Student: The target is an acylphosphatase from Nitriliruptoria. Its sequence is MKRIRLTATGRVQGVFFRQSTEQEARRLGVTGWIRNTGEDQVEAELQGDEEAVERLVAFCRRDPGSSSVESLDVQDIDPASGDSGFQVR

The starting design is a 92-residue minibinder: SNLFSEEEEKFIEVLFLLMIEDIIRKSSPERIFRFYELMPPVMAFLVKKLNDKEFRRITDKLEDAYDRRDARKMKKYLRRLAEEYRRVERNQ

Predicted structure:
């Protein structure tokens, strides 16, 4: 079980980044949440099997939707309980 | 390189405008949600083609409205997307 904090910076709002990531998270069995922050960032927490989380991070690096990801910061964090699937906030 | 030919791009534009007009007129909330769920490739293409800050801003509001299942706001923002699309196209 692995949990990470992800921050994507770039043209990532209004380009289906969050919705594409949610769809892929559900396909991979990854739980957590994703939300816009500021004008040019999306932040998320992703939890699941280590390989599933790593695949979802790779998906986010490959410009989901119409995004143009300029940077992607990933930090390991402690696993949490109480996720209810994967939520767009 | 372009994912679509010039003819394909025109066809996508016509479909987008026709579907928005139909959805705005008399669609139930369920048809609006279904439209949104089926159109991501078309919407993503248009967002990228226009490369327009206001179009992206309105798209973000539409995404938020869908997440809240707010059909009335979805209709509002779909209408605004069609208006902004026409504005950008007139200026090119």
């Amino acid at each position: 079980m692995k949990r990470i904090r992800l921050t994507a910076t770039g043209r990532v709002q209004g380009v289906f980044f969050r919705q594409s990531t949610e769809q892929e998270a559900r396909r991979l069995g990854v739980t957590g949440w994703i939300r816009n922050t500021g004008e040019d960032q999306v932040e998320a927490e992703l939890q699941g099997d280590e390989e599933a989380v790593e695949r979802l991070v790779a998906f986010c690096r490959r410009d989901p939707g119409s995004s143009s990801v300029e940077s992607l910061d990933v930090q390991d964090i402690d696993p949490a309980s109480g996720d209810s699937g994967f939520q767009v906030r | 390189s372009n994912l679509f030919s010039e003819e394909e791009e025109k066809f996508i534009e016509v479909l987008f405008l026709l579907m928005i007009e139909d959805i705005i007129r008399k669609s139930s909330p369920e048809r609006i949600f279904r439209f949104y769920e089926l159109m991501p490739p078309v919407m993503a293409f248009l967002v990228k083609k226009l490369n327009d800050k206001e179009f992206r801003r309105i798209t973000d509001k539409l995404e938020d409205a869908y997440d809240r299942r707010d059909a009335r706001k979805m209709k509002k923002y779909l209408r605004r997307l069609a208006e902004e699309y026409r504005r950008v196209e007139r200026n090119q």

Where does it sit on the target?

Tutor: Its second and third helices face a target loop running from Q13 to F16. Around that loop lie the target's R11, R18, Q19, E22, N36, E39, S66 and V88. Nothing here is measured: both the structures and the effects on binding are computed.

Student: Each round makes swaps in the baseline, the best binder so far. What would you expect from V to S at position 47 and D to W at position 60?

Tutor: Expect weaker binding, likely. V47 rests against the target's V15 and S66, while D60 forms a salt bridge with target R18 and hydrogen bonds to N36 and the G14 backbone. Serine offers less nonpolar surface and tryptophan has no charge, but the variant has no reliable pose to show which matters.

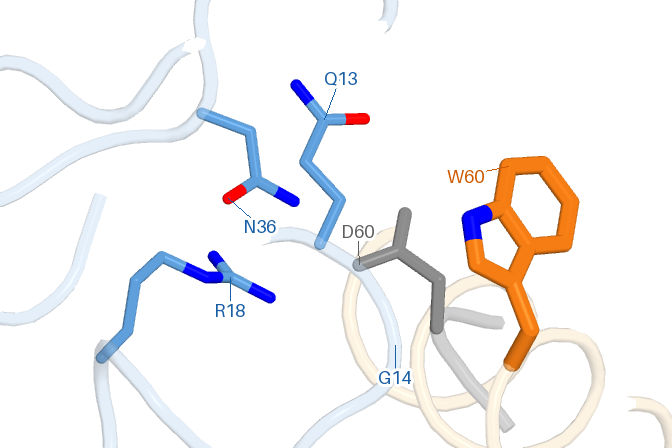
D to W at position 60 near target G14, R18 and N36, with the old side chain gray, the new one orange and target residues blue. Throughout, dashed lines are the polar contacts of just the one model drawn; the text counts only contacts that most of the models share.

Student: Do K to E at position 48 and D to F at position 64 reduce affinity?

Tutor: Yes, the predicted drop is large. K48 only grazes target S66, but D64 pairs with target R18, a salt bridge phenylalanine cannot make. That loss is a plausible cause, though the variant's placement is too uncertain to tell.

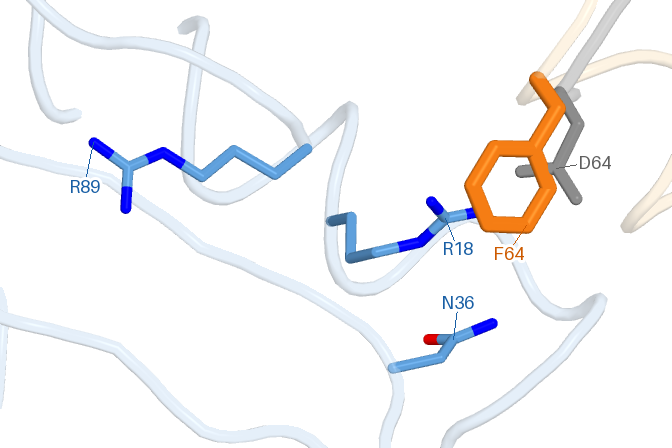
D to F at position 64, with target R18, N36 and R89.

Student: Does the variant with A to V at position 44 and T to S at position 59 enhance binding?

Tutor: No, predicted binding falls, again without a dependable pose. A44's backbone hydrogen bonds to target S66, and T59 lies against target G14 and F16. Valine may crowd a close approach, while serine gives up a methyl group.

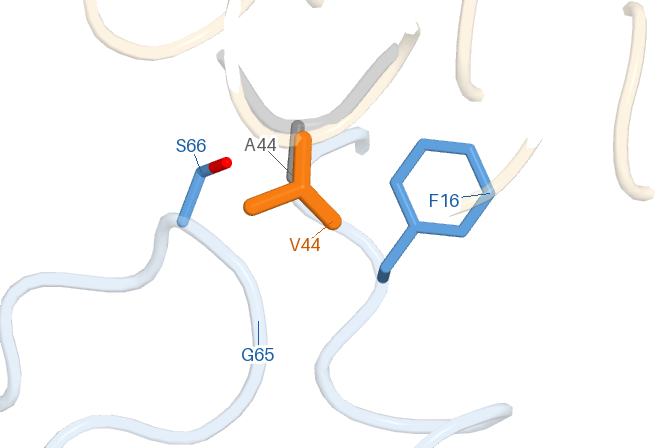
A to V at position 44, with target F16, G65 and S66.

Student: What would you expect from P to K at position 40 and T to N at position 59?

Tutor: Expect much stronger binding, probably. P40 has no lasting contact, whereas K40 lies along target F16 and hydrogen bonds to Q19. N59 keeps the F16 contact and adds a hydrogen bond to the target's G14 backbone. The binder's Y36, A44 and E63 gain contacts too. Lysine's long stem and asparagine's amide seem to suit an aromatic ring with polar surroundings, though the credit cannot be divided. Both swaps enter the baseline.

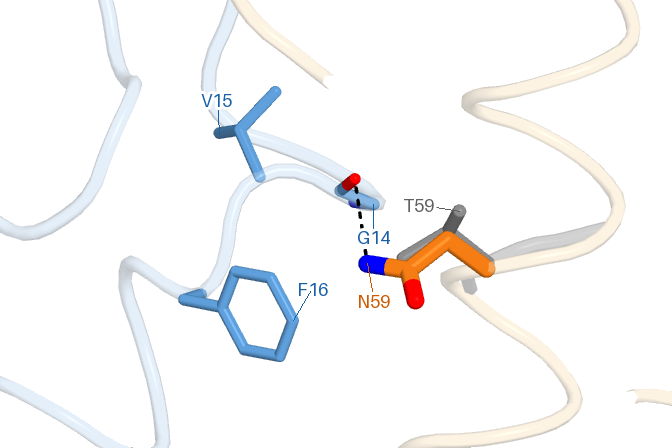
T to N at position 59, with target G14, V15 and F16.

Student: Do M to L at position 43 and R to N at position 56 reduce affinity?

Tutor: Yes, sharply in the prediction. L43 still meets target F16. R56 lies across target R11 and V15, but the shorter N56 touches only G14, and binder Y36 loses its packing against F16 and Q19. Arginine's reach may be worth its like-charge proximity to R11.

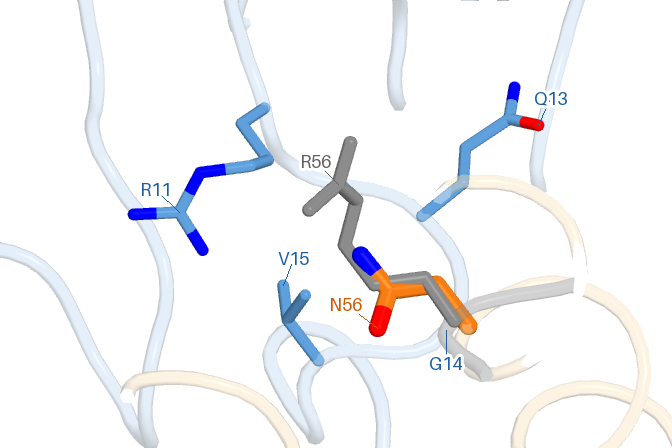
R to N at position 56, with target R11, G14 and V15.

Student: Do R to H at position 56 and E to Q at position 63 enhance binding?

Tutor: No, modelled binding is far weaker. H56 keeps target V15 but misses R11. E63 hydrogen bonds to the backbone of target V15 and F16; Q63 loses those bonds while still reaching F16 and Q19. A carboxylate probably suits the loop's backbone NH groups better than an amide does. Binder Y36 also loses its contacts.

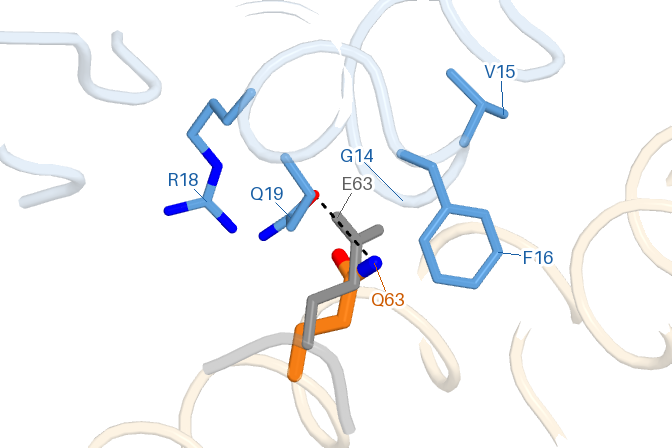
E to Q at position 63, with target V15, F16 and Q19.

Student: What would you expect from R to W at position 56 and D to N at position 64?

Tutor: Expect weaker binding, likely. W56 preserves the packing with target R11 and V15 and removes the like charge. However, N64 trades a salt bridge with target R18 for a neutral hydrogen bond, and binder Y36 leaves F16. Either loss could contribute.

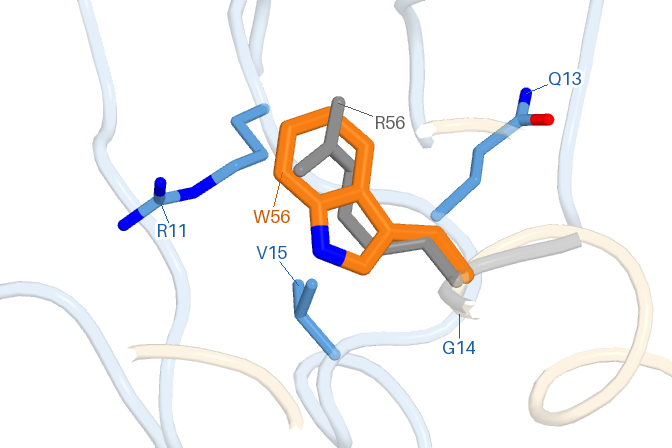
R to W at position 56, with target R11 and V15.

Student: Do N to M at position 59 and E to Y at position 63 reduce affinity?

Tutor: Yes, predicted affinity drops steeply. M59 nestles against target G14 and F16, and Y63 against R18, Q19 and V88, but both lose their hydrogen bonds to the loop backbone. A new salt bridge between binder K53 and target E39 apparently cannot compensate.

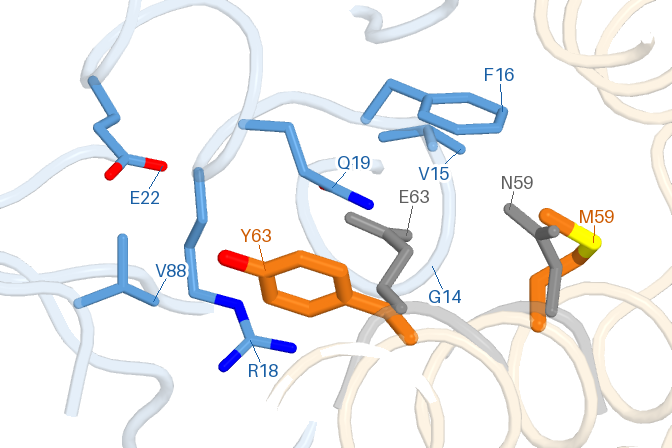
E to Y at position 63 and N to M at position 59, with target G14, F16, R18, Q19 and V88.

Student: Do Y to F at position 36 and A to R at position 82 enhance binding?

Tutor: No, computed binding weakens. F36 keeps the ring against target F16 and Q19 but lacks the hydroxyl for bonding to Q19, and binder E63 also loses a bond to Q19. Position 82 makes no steady contact either way, so the hydroxyl is the likelier explanation.

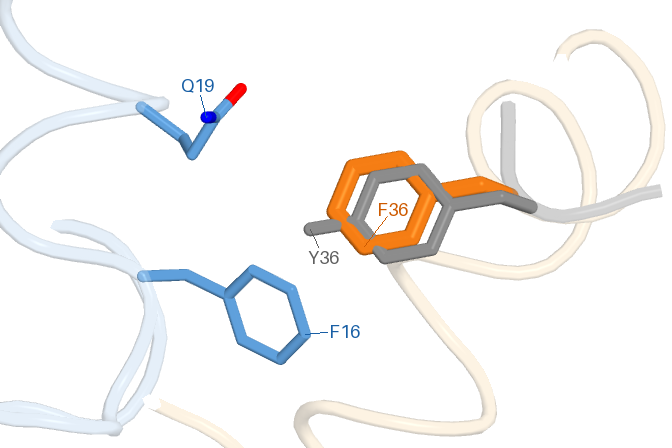
Y to F at position 36, with target F16 and Q19.

Student: What would you expect from N to L at position 59 and D to F at position 67?

Tutor: Expect roughly unchanged binding, so the baseline stays. L59 exchanges its hydrogen bond to target G14 for packing. F67 gives up a bond to target Q19, but lies against R18, Q19 and V88 and removes a negative charge near E22. Binder K40 and V47 lose contacts, so gains and losses may cancel.

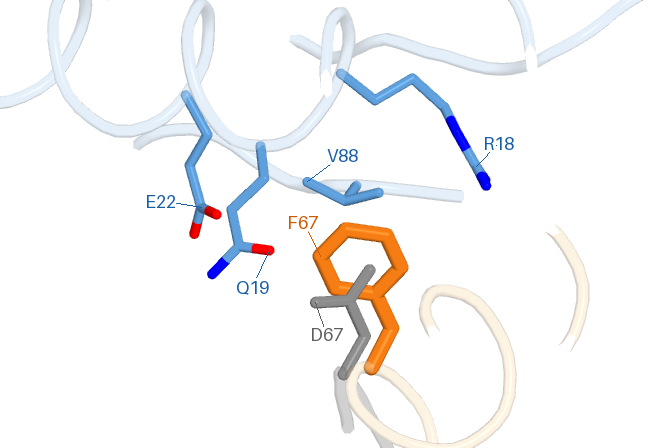
D to F at position 67, with target R18, Q19, E22 and V88.

Student: Do K to M at position 40 and M to V at position 43 reduce affinity?

Tutor: Yes, the prediction is lower. V43 still touches target F16, but M40 hardly reaches it and cannot replace lysine's bond to Q19. Binder Y36 loses Q19 as well, suggesting that these neighbours support each other.

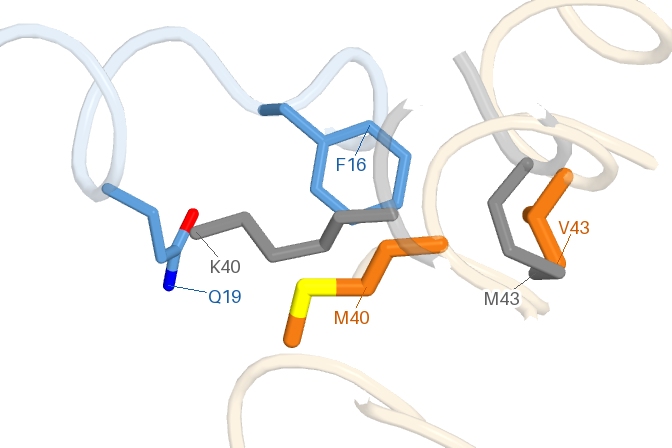
K to M at position 40 and M to V at position 43, with target F16 and Q19.

Student: Do R to Q at position 56 and D to G at position 60 enhance binding?

Tutor: No, predicted binding is much weaker. Q56 gains hydrogen bonds to target R11 and the Q13 backbone, but G60 has no side chain to hold G14, R18 and N36. That loss probably dominates, even though binder E63 picks up a salt bridge with R18. Glycine may also loosen the helix.

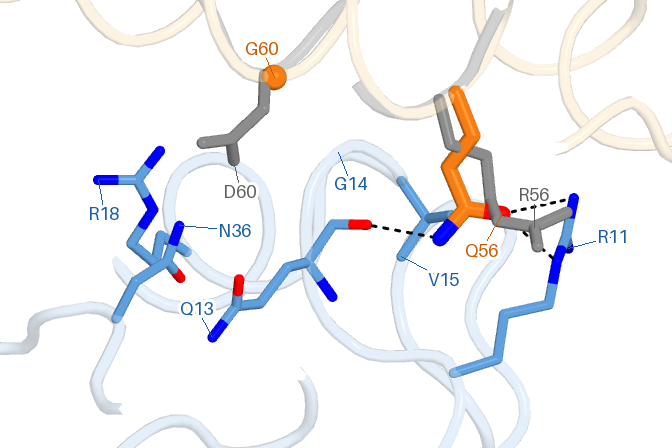
R to Q at position 56 and D to G at position 60, with target R11, Q13, G14, R18 and N36.

Student: What would you expect from Y to M at position 36 and Y to F at position 66?

Tutor: Expect far weaker binding, likely. M36 keeps none of tyrosine's contacts with target F16 and Q19, and binder K40 loses its bond to Q19. Binder Y66 only brushes Q19, and F66 drops even that, so the missing ring at 36 looks the more costly.

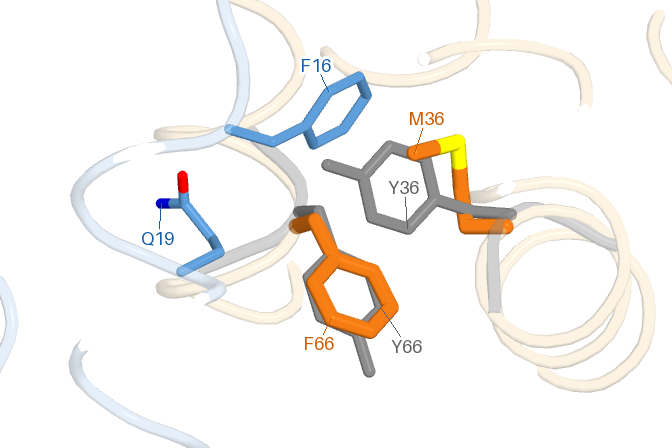
Y to M at position 36 and Y to F at position 66, with target F16 and Q19.

Student: Do V to Q at position 47 and N to W at position 51 reduce affinity?

Tutor: Yes, greatly, as modelled. Q47 adds hydrogen bonds to target G14 and S66, yet binder A44 loses its backbone bond to S66. W51 leans on target R11 where N51 hydrogen bonds to it. With both gains and losses, the contacts do not explain so large a fall.

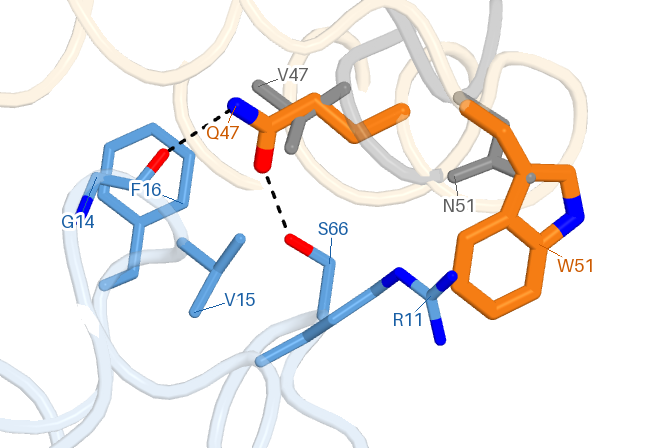
V to Q at position 47 and N to W at position 51, with target R11, G14, V15 and S66.

Student: Do Y to F at position 36 and N to D at position 59 enhance binding?

Tutor: No, predicted binding falls a long way. F36 again lacks its bond to target Q19, and D59 touches G14 without hydrogen bonding. Aspartate lacks asparagine's donor group and adds charge near binder D60 and E63, which may explain why E63 loses its bond to the target's V15 backbone.

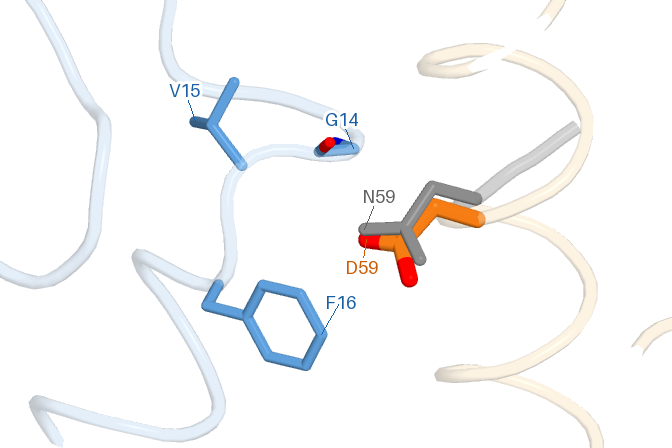
N to D at position 59, with target G14, V15 and F16.

Student: What would you expect from Y to F at position 36 with N to T at position 59?

Tutor: Expect weaker binding, likely. The hydrogen bonds from these positions to target Q19 and G14 disappear, along with binder E63's bonds to the V15 and F16 backbone. Only position 59 differs from the previous round, so the milder fall suggests threonine is better tolerated there than aspartate.

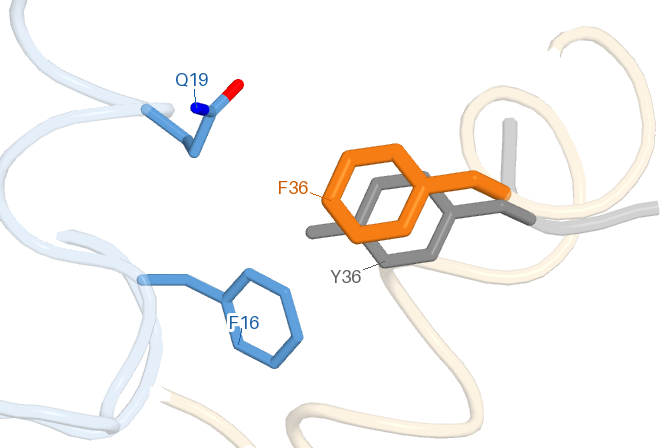
Y to F at position 36, with target F16 and Q19.

Student: Do N to D at position 51 and E to Q at position 54 reduce affinity?

Tutor: No, they raise predicted affinity. D51 turns a hydrogen bond with target R11 into a salt bridge, adding charge attraction at nearly the same size. Position 54 has no steady contact before or after. The bridge is the likelier cause, though it is never tried alone. Both swaps join the baseline.

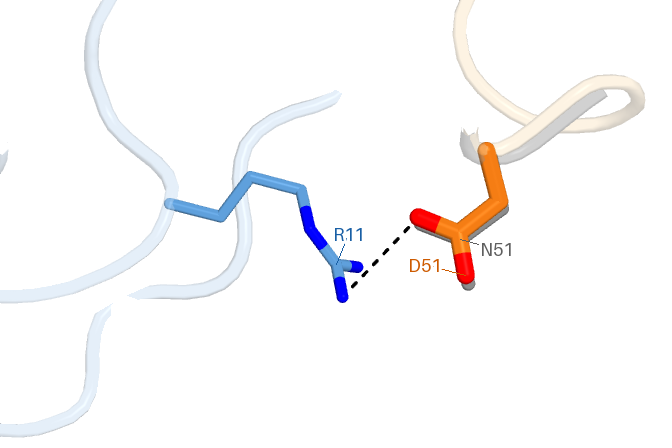
N to D at position 51, with target R11.

Student: Do D to Y at position 60 and E to I at position 63 enhance binding?

Tutor: No, the computed loss is large, and no trustworthy pose emerges. Both original carboxylates hydrogen bond to the target's loop backbone, and D60 also pairs with R18. Presumably neither a bulky ring nor a hydrocarbon can stand in for them.

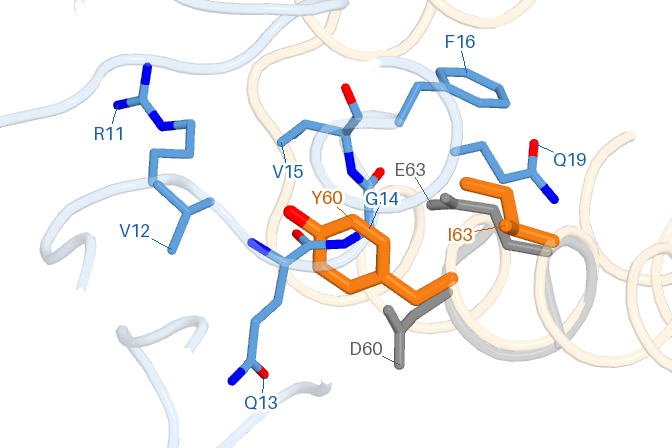
E to I at position 63 and D to Y at position 60, overlaid on the earlier design's pose, with target G14, V15, F16 and Q19.

Student: What would you expect from P to K at position 29 and E to A at position 63?

Tutor: Expect much weaker binding, likely. Position 29 makes no regular contact in either form. A63 loses the bonds to the target's V15 and F16 backbone and scarcely reaches Q19, while binder Y36 lets go of both F16 and Q19. E63 may help hold that whole patch together.

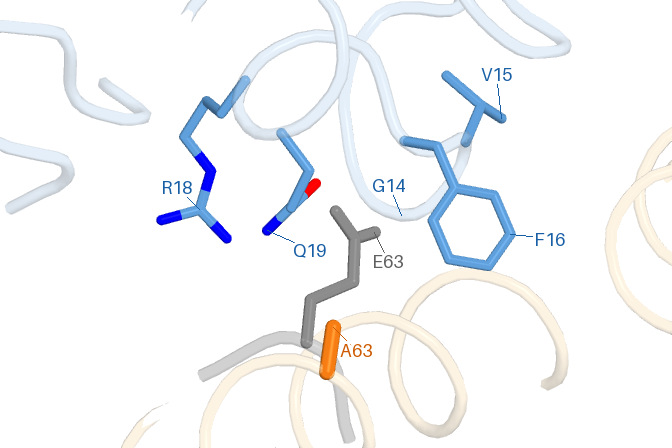
E to A at position 63, with target V15, F16 and Q19.

Student: Which design comes out best overall?

Tutor: The one carrying P to K at position 40, N to D at position 51, E to Q at position 54 and T to N at position 59. It has a confidently modelled interface and is predicted to bind far better than the start.

Its sequence is SNLFSEEEEKFIEVLFLLMIEDIIRKSSPERIFRFYELMKPVMAFLVKKLDDKQFRRINDKLEDAYDRRDARKMKKYLRRLAEEYRRVERNQ

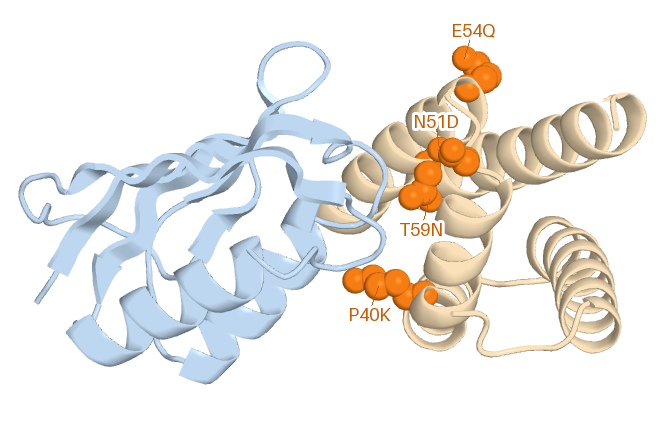
The final complex, with the target pale blue, the binder pale orange and side chains that differ from the start as orange spheres.

Student: So what does this target want from a binder?

Tutor: The predictions favor carboxylates at binder positions 60 and 63, gripping the backbone of the target's G14 to F16 loop. They also favor acids facing its arginines: D51 at R11, and D60 and D64 at R18.

Around target F16 and Q19, they favor side chains that both pack and hydrogen bond, namely Y36 and K40, with N59 bridging F16 and G14. Binder M43, A44 and V47 supply nonpolar contact with F16 and V15, and no variant replacing R56 improves on it. Position 67 appears more permissive.

Since the swaps come in pairs, individual preferences remain inferences. Still, the predictions argue against removing the acids at 60, 63 and 64, losing the hydroxyl or ring at 36, placing an acid at 59, or adding bulk at the expense of hydrogen bonds to the target's loop backbone.